Engineer: The target is the Mth938-like domain-containing protein from Hyphomicrobiales: MLRPGDLTRLGDRAPIASYGGGGFRIGQTRHDGSILILAGGVYAWPSPDIETGCAAIIERIRAREPADFFLLGTGATQIFPTAAVREAFELAGLGIEPMATSSACRTYNILLAEQRHFAAGLIAI

The starting nanobody, numbered sequentially along its chain, is: QVQLVESGGALVQPGGSLRLSCAASGFTFRPIRMRWYRQAPGKEREWVAGMYFITGDTSYEDSVKGRFTISRDDARNTVYLQMNSLKPEDTAVYYCNVRDSGDYWGQGTQVTVSS

A model of the two together, with the target as the first chain:
Amino acid sequence: MLRPGDLTRLGDRAPIASYGGGGFRIGQTRHDGSILILAGGVYAWPSPDIETGCAAIIERIRAREPADFFLLGTGATQIFPTAAVREAFELAGLGIEPMATSSACRTYNILLAEQRHFAAGLIAI
Amino acid sequence: QVQLVESGGALVQPGGSLRLSCAASGFTFRPIRMRWYRQAPGKEREWVAGMYFITGDTSYEDSVKGRFTISRDDARNTVYLQMNSLKPEDTAVYYCNVRDSGDYWGQGTQVTVSS
């Protein structure tokens, strides 16, 4: 079970330059695998399953990496989280916005440029 | 201050059409997503349709696919719900919802489908 302090930090928040091949290029650096992008930076997301991971993610955001909403890139296609996940985010006062990872990357770059306060979870494709 | 105002609700006969509007104002940033919900008497509020503003992607609840179409007018910050082939089970109060840094709702507009 991951605790909020157990995330492996990969680097600073920066625009996503490219995605694919099972990873993301963020700024100048390639990261293999799925990622969480929180207020404190970019972190590895080794078990990228929002259904089992939502409580830990919510706790991390609320405890020390505040955000107004969570952008979820669900892989090749948009996958809506279950009602239980949506309710957990709602009770925490935290919006969740699911979309295909390609759409999430474009959305992330625009939100970053607007200096919005958000977190993201991006499942690699 | 953020405001959402729905309009266009009416009494229509089965098979008829209506277009609902949701006008948005007071946002600092454009919303990420605008959604339509509906609530029939004695039932829980249910999601109907949604649109992501950055990508233009739309999605629909199964029972309305092919009958309802969400669209927008960016110049007026307005989202529309075109409802065709209306059925009595579409009778409800329709709400627009924006989730962004907070959760914002309009006051709703009544749609009644009855002969």

Analyst: Every structure and binding effect discussed here is computed rather than measured.

Engineer: The first step puts p.Asp57Val into the binder's CDR2. Does it weaken binding?

Analyst: Yes, it is predicted to. Asp57 only grazes target Ser103, yet the valine variant has no reliable pose. So faint a contact hardly explains the loss, though a hydrophobic side chain may be ill-suited to this polar spot.

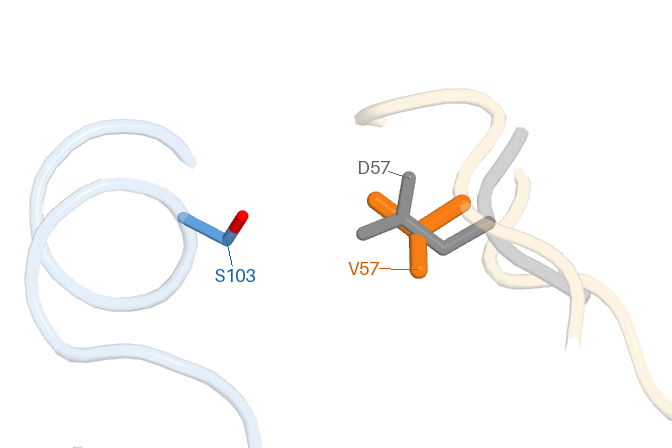
The p.Asp57Val site beside target Ser103, with the old side chain gray, the new one orange and the target blue. Dashes in these pictures mark polar contacts in a single prediction; the description keeps to bonds found in a majority of the models.

Engineer: Do p.Phe29Tyr, p.Tyr52Val, p.Ile54Lys and p.Ser101Ala together compromise binding relative to the baseline, still the starting design?

Analyst: Yes, they compromise predicted binding, and no pose is dependable. In the baseline, binder Phe29 rests on target Glu114 and Arg116, Tyr52 on target Glu97 and Met99, Ile54 on target Thr107 and Ile110, and Ser101 on target Asp68. Valine cannot make Tyr52's hydrogen bond to the target's Pro98 backbone, and lysine brings charge to a largely nonpolar patch. Either could matter, but neither is isolated.

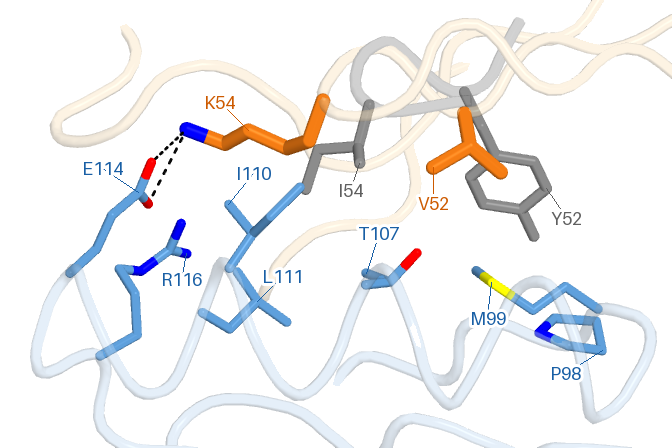
The p.Tyr52Val and p.Ile54Lys sites with target Pro98, Met99, Thr107 and Ile110.

Engineer: p.Phe29Glu, p.Arg33Tyr, p.Tyr52Trp and p.Thr55Phe: keep or toss, binding-wise?

Analyst: Toss; computed binding worsens, and the binder's placement becomes uncertain. Binder Arg33 only brushes target Glu97 and Pro98, as Thr55 does target Ser103, Arg106 and Thr107. Rings may not fit there. Tryptophan also lacks Tyr52's hydroxyl, and binder Glu29 could repel target Glu114, so several causes are possible.

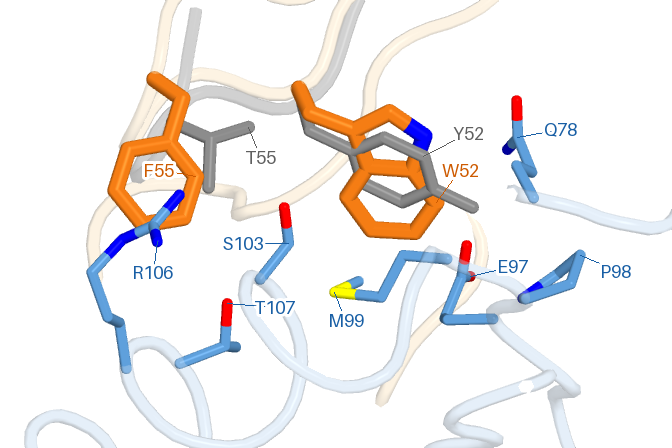
The p.Tyr52Trp and p.Thr55Phe sites laid onto the baseline pose, with target Glu97, Met99, Ser103 and Arg106.

Engineer: In terms of binding, is p.Ile32His an improvement or a regression over the baseline?

Analyst: A predicted regression. Ile32, in CDR1, nestles against target Phe69, Leu111 and Arg116, whereas histidine yields no trustworthy pose. A polar ring probably suits that mostly greasy surface less well than isoleucine.

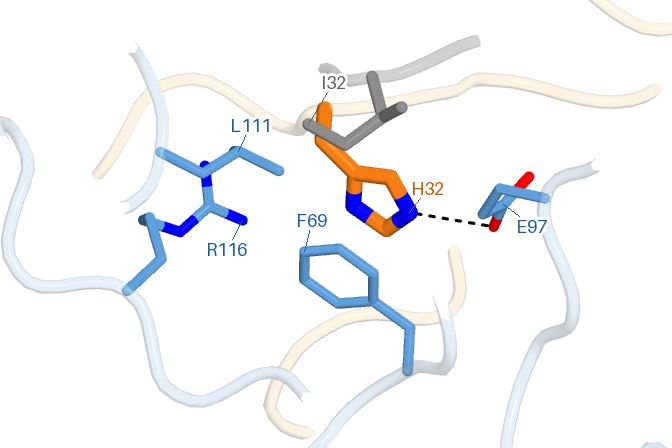
The p.Ile32His site with target Phe69, Glu97, Leu111 and Arg116.

Engineer: Does p.Arg30Thr with p.Ile32Phe weaken binding?

Analyst: Yes, in the prediction it does, and the pose is unresolved. Binder Arg30 lies at the fringe of target Ile110, Glu114 and Arg116, and threonine has neither its reach nor its charge. Phenylalanine keeps binder position 32 hydrophobic but may be too bulky beside target Phe69 and Leu111. The two effects cannot be separated.

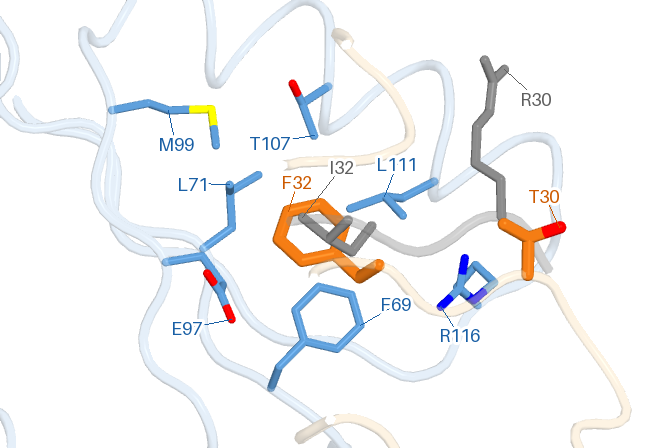
The p.Ile32Phe and p.Arg30Thr sites with target Phe69, Leu111 and Arg116.

Engineer: Do p.Arg30Lys and p.Arg33Phe compromise binding relative to the baseline?

Analyst: No, modelled binding matches it. Both arginines make only glancing contacts, while Lys30 gains a backbone hydrogen bond with target Arg116 and Phe33 lies against target Phe69 and Glu97. Binder Trp47 meets target Phe80, and binder Asp57 and Arg99 form salt bridges with target Arg106 and Glu97, respectively. However, binder Phe29 loses its packing with target Glu114, as does Tyr52 with target Glu97. Gains and losses may cancel, and the baseline stays.

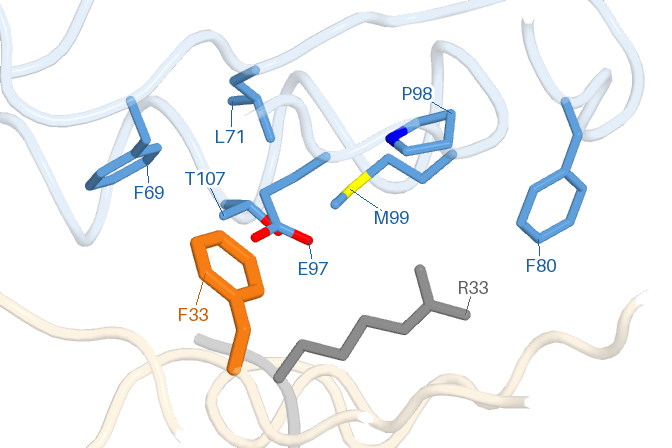
The p.Arg33Phe site with target Phe69 and Glu97.

Engineer: p.Phe29Leu, p.Arg33Lys, p.Arg99Lys and p.Asp100Ser: keep or toss?

Analyst: Keep; predicted binding improves, and all four enter the baseline. Leu29 holds on to target Arg116 but leaves target Glu114, where binder Arg30 now packs and forms a salt bridge, adding a backbone hydrogen bond with target Arg116. Lys33 and Lys99 both lean on target Glu97. The costs fall in CDR3: position 99 gives up target Gly95 and its salt bridge to target Glu90, Ser100 loses the aspartate's bridge to target Arg116, and Ser101 leaves target Asp68. The smaller leucine may make room for Arg30, but no single substitution can take the credit.

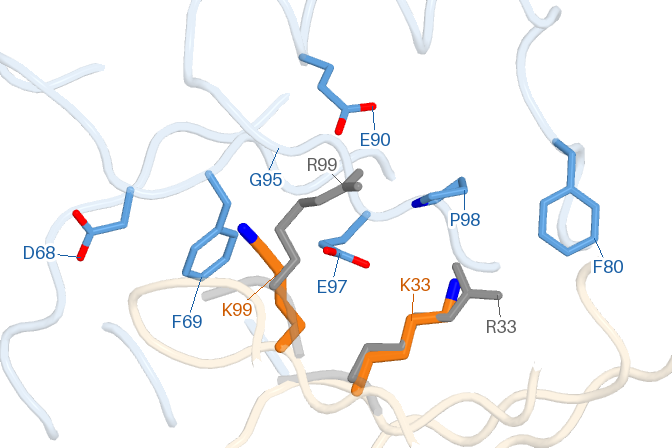
The p.Arg99Lys and p.Arg33Lys sites with target Glu90, Gly95 and Glu97.

Engineer: Are p.Leu29Val, p.Tyr52Pro, p.Thr55Ile and p.Asp57Arg together an improvement or a regression over this baseline?

Analyst: A large regression in computed binding, with no credible pose. In the baseline, binder Tyr52 hydrogen-bonds to target Glu97 and the Pro98 backbone, Thr55 and Asp57 engage target Ser103, and Leu29 touches target Arg116. Proline cannot replace the tyrosine's bonds and may distort CDR2, though the charge reversal at 57 or the other substitutions could contribute.

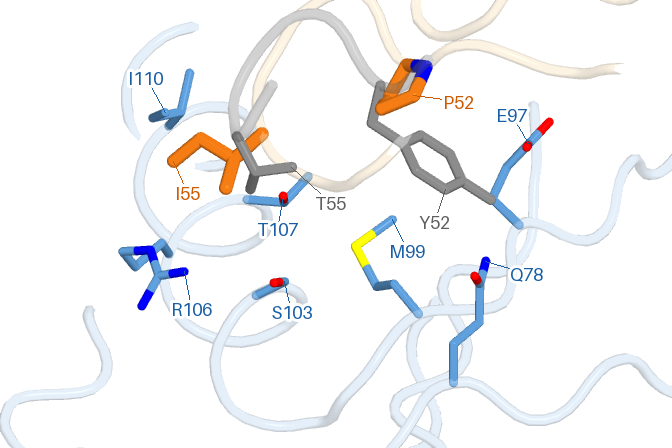
The p.Thr55Ile and p.Tyr52Pro sites with target Glu97, Met99 and Ser103.

Engineer: Does p.Tyr52Lys with p.Ser59Asn weaken binding?

Analyst: Yes, the predicted loss is severe, and the binder cannot be placed with confidence. Binder Ser59 merely skims target Gln78 and Phe80, so Tyr52 is the likelier loss. Lysine might pair with target Glu97, but it offers no ring to lay against target Met99.

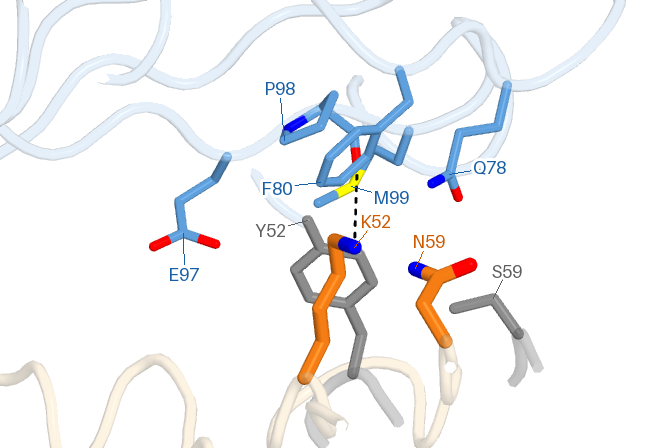
The p.Tyr52Lys and p.Ser59Asn sites with target Gln78, Phe80, Glu97 and Met99.

Engineer: Do p.Arg35Lys and p.Ser100Ala compromise binding relative to the baseline?

Analyst: Yes, they are expected to. Binder position 35 has no consistent target contact with either side chain, and position 100 only grazes target Arg116 before and after. The contacts do not explain this result.

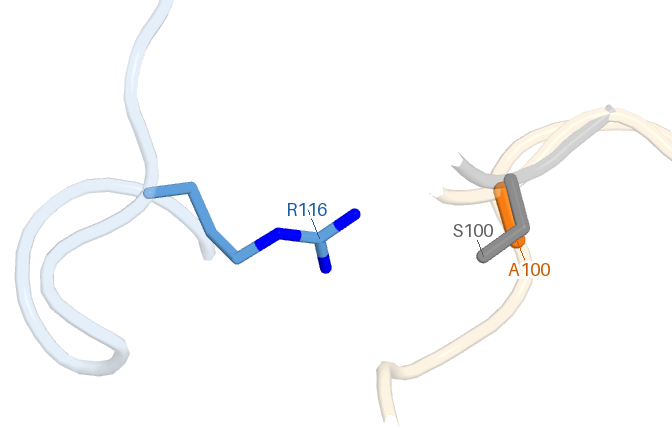
The p.Ser100Ala site with target Arg116.

Engineer: p.Arg30Leu with p.Thr55Asp: keep or toss, binding-wise?

Analyst: Toss; modelled binding worsens sharply, leaving no reliable pose. Leucine cannot reproduce binder Arg30's salt bridge with target Glu114. Aspartate puts a charge where Thr55 sits against target Ser103, and stripping water from it may be costly. Either or both could be responsible.

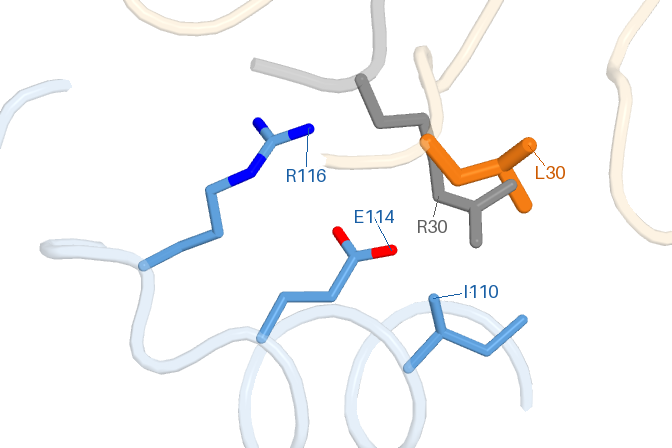
The p.Arg30Leu site with target Ile110, Glu114 and Arg116.

Engineer: This step combines p.Leu29Val, p.Arg30Pro, p.Ile54Leu and p.Asp57Ser. Improvement or regression?

Analyst: A large predicted regression, with the pose in doubt. Proline removes the charge that pairs with target Glu114 and constrains the CDR1 backbone, while valine shortens the reach toward target Arg116. In CDR2, Ile54's fit against target Thr107, Ile110 and Leu111 and Asp57's hydrogen bond to target Ser103 are also at stake. The blame cannot be apportioned.

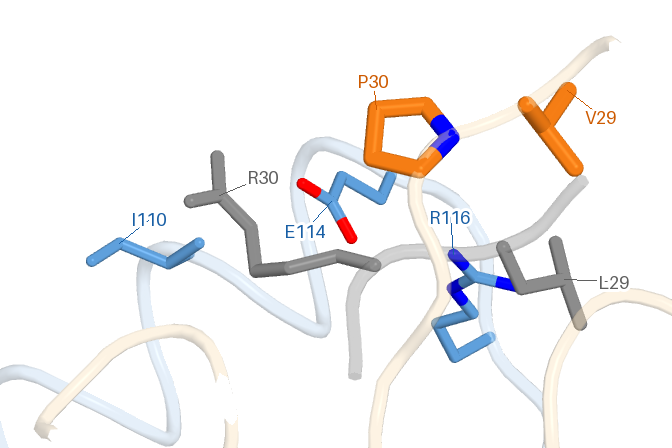
The p.Arg30Pro and p.Leu29Val sites with target Ile110, Glu114 and Arg116.

Engineer: Does p.Ile32Leu with p.Tyr52Phe weaken binding?

Analyst: Yes, computed binding is much weaker. The pose shifts, and Leu32 keeps target Phe69 and Leu111 while trading Glu97 for Arg116. Phe52 lies against target Glu97, Met99 and Thr107 but makes neither of the tyrosine's hydrogen bonds. Binder Thr55 and Asp57 lose target Ser103, and binder Arg30 stops packing against target Glu114 and nears the like charge of target Arg116. The hydroxyl may hold the binder in register, although Leu32 could share the blame.

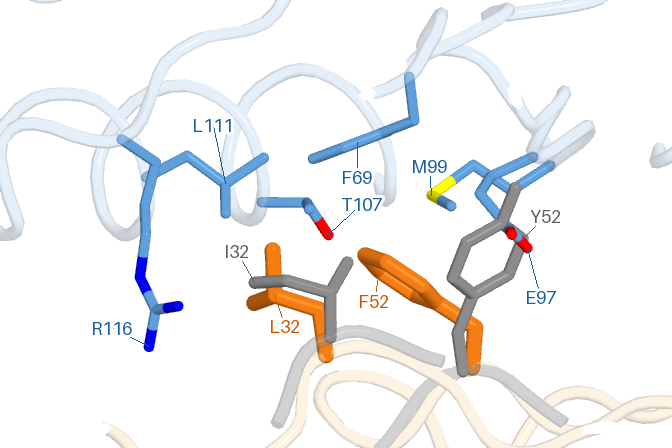
The p.Tyr52Phe and p.Ile32Leu sites, with the old binder laid onto the new pose, beside target Phe69, Glu97, Met99 and Leu111.

Engineer: Does p.Tyr52Leu alone compromise binding relative to the baseline?

Analyst: Yes, heavily, by prediction, and no convincing pose emerges. This step isolates position 52. Leucine is hydrophobic but has no flat ring for target Met99 and no hydroxyl for target Glu97 or the Pro98 backbone, which suggests that hydrophobicity alone is not enough.

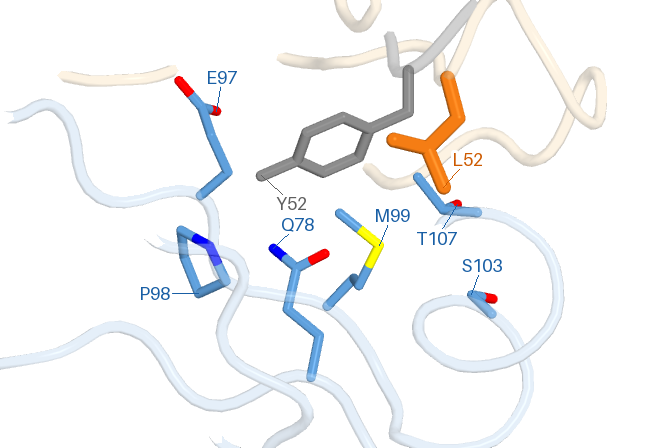
The p.Tyr52Leu site with target Glu97, Pro98 and Met99.

Engineer: p.Lys33Arg: keep or toss?

Analyst: Keep; predicted binding improves greatly, making this the baseline. Lys33 only rests against target Glu97, whereas Arg33 adds a salt bridge. Binder Lys99 meanwhile moves from target Glu97 to Phe69. The charge is unchanged, so arginine's longer reach and broad guanidinium group probably matter. Context seems to count too, since the same arginine scarcely contacts Glu97 in the starting design.

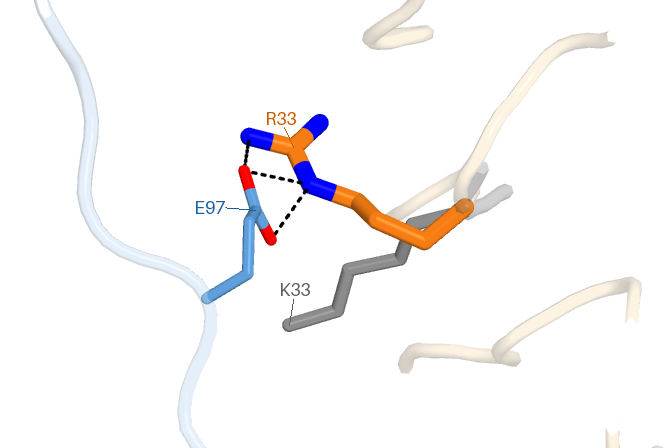
The p.Lys33Arg site with target Glu97.

Engineer: In terms of binding, is p.Ile32Leu with p.Ile54Leu an improvement or a regression?

Analyst: A large regression, as modelled. Leu32 retains target Phe69 and adds Glu97, while Leu54 retains target Thr107 and Ile110 but loses Leu111. Isoleucine's branching may fit these surfaces better, but such modest contact changes only partly explain the drop, and neither substitution is isolated.

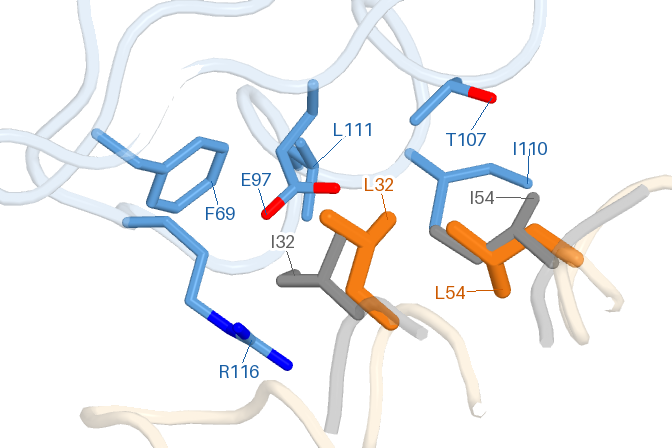
The p.Ile54Leu and p.Ile32Leu sites with target Phe69, Glu97, Thr107, Ile110 and Leu111.

Engineer: Does p.Thr55Ala with p.Lys99Arg weaken binding?

Analyst: No, it is predicted to strengthen it, and both carry forward. Ala55 stays against target Ser103 but drops the threonine's contact with target Arg106. Arg99 gives up the lysine's hydrogen bond to the target's Asp68 backbone, keeps target Phe69, and gains packing and a salt bridge with target Glu97. Binder Ile32 also reaches Glu97, and binder Ser100 gains a backbone hydrogen bond with target Arg116. The new salt bridge is a plausible cause, though alanine may contribute.

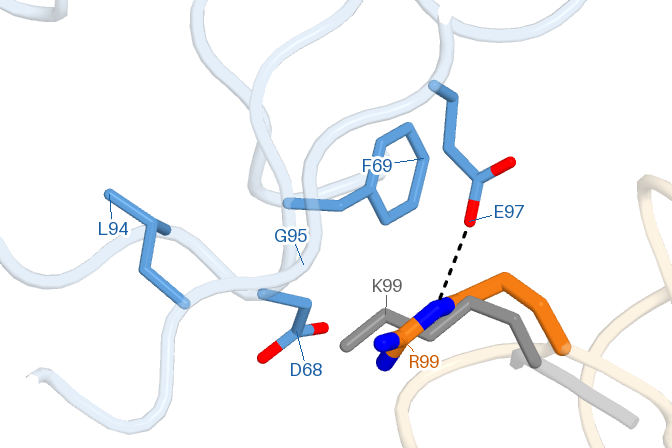
The p.Lys99Arg site with target Asp68, Phe69 and Glu97.

Engineer: Which design is best overall?

Analyst: This last baseline, which is predicted to bind far better than the start and has a confidently modelled interface. With positions 33 and 99 back to arginine, its net substitutions are p.Phe29Leu, p.Thr55Ala and p.Asp100Ser.

Its sequence is: QVQLVESGGALVQPGGSLRLSCAASGFTLRPIRMRWYRQAPGKEREWVAGMYFIAGDTSYEDSVKGRFTISRDDARNTVYLQMNSLKPEDTAVYYCNVRSSGDYWGQGTQVTVSS

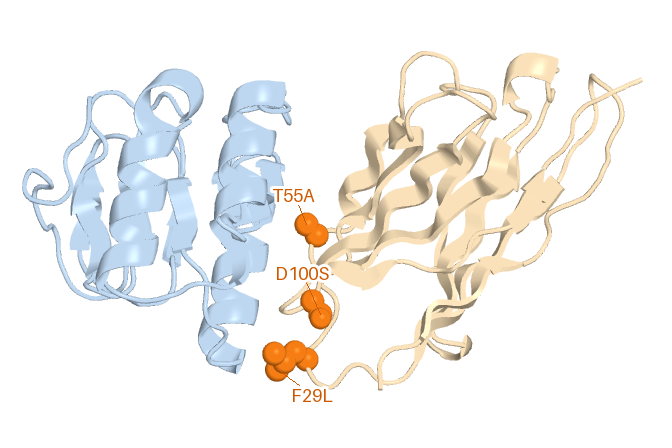
The final complex, with the target pale blue, the binder pale orange and the side chains from p.Phe29Leu, p.Thr55Ala and p.Asp100Ser as orange spheres.

Engineer: What does this target want from a binder?

Analyst: The predictions favor arginines around Glu97 on the target's strand. Binder Arg33, Arg35 and Arg99 all form salt bridges with it, with the clearest evidence for arginine over lysine at 33. They also favor tyrosine at binder position 52, packing along target Glu97, Pro98 and Met99 while making two hydrogen bonds.

Isoleucine is the preferred shape at binder position 32, against target Phe69 and Leu111, and at 54, against the target helix at Thr107, Ile110 and Leu111. Binder Arg30 supplies a positive partner for target Glu114. Around the edge, binder Leu29 and Ser100 meet target Arg116, Ala55 and Asp57 meet target Ser103, and Trp47 and Ser59 cover target Phe80.

The predictions argue against replacing Tyr52, placing histidine at 32 or putting valine at 57. Removing the positive charge at 30 and exchanging the isoleucines for leucine also look unfavorable, though that evidence comes only from combined substitutions.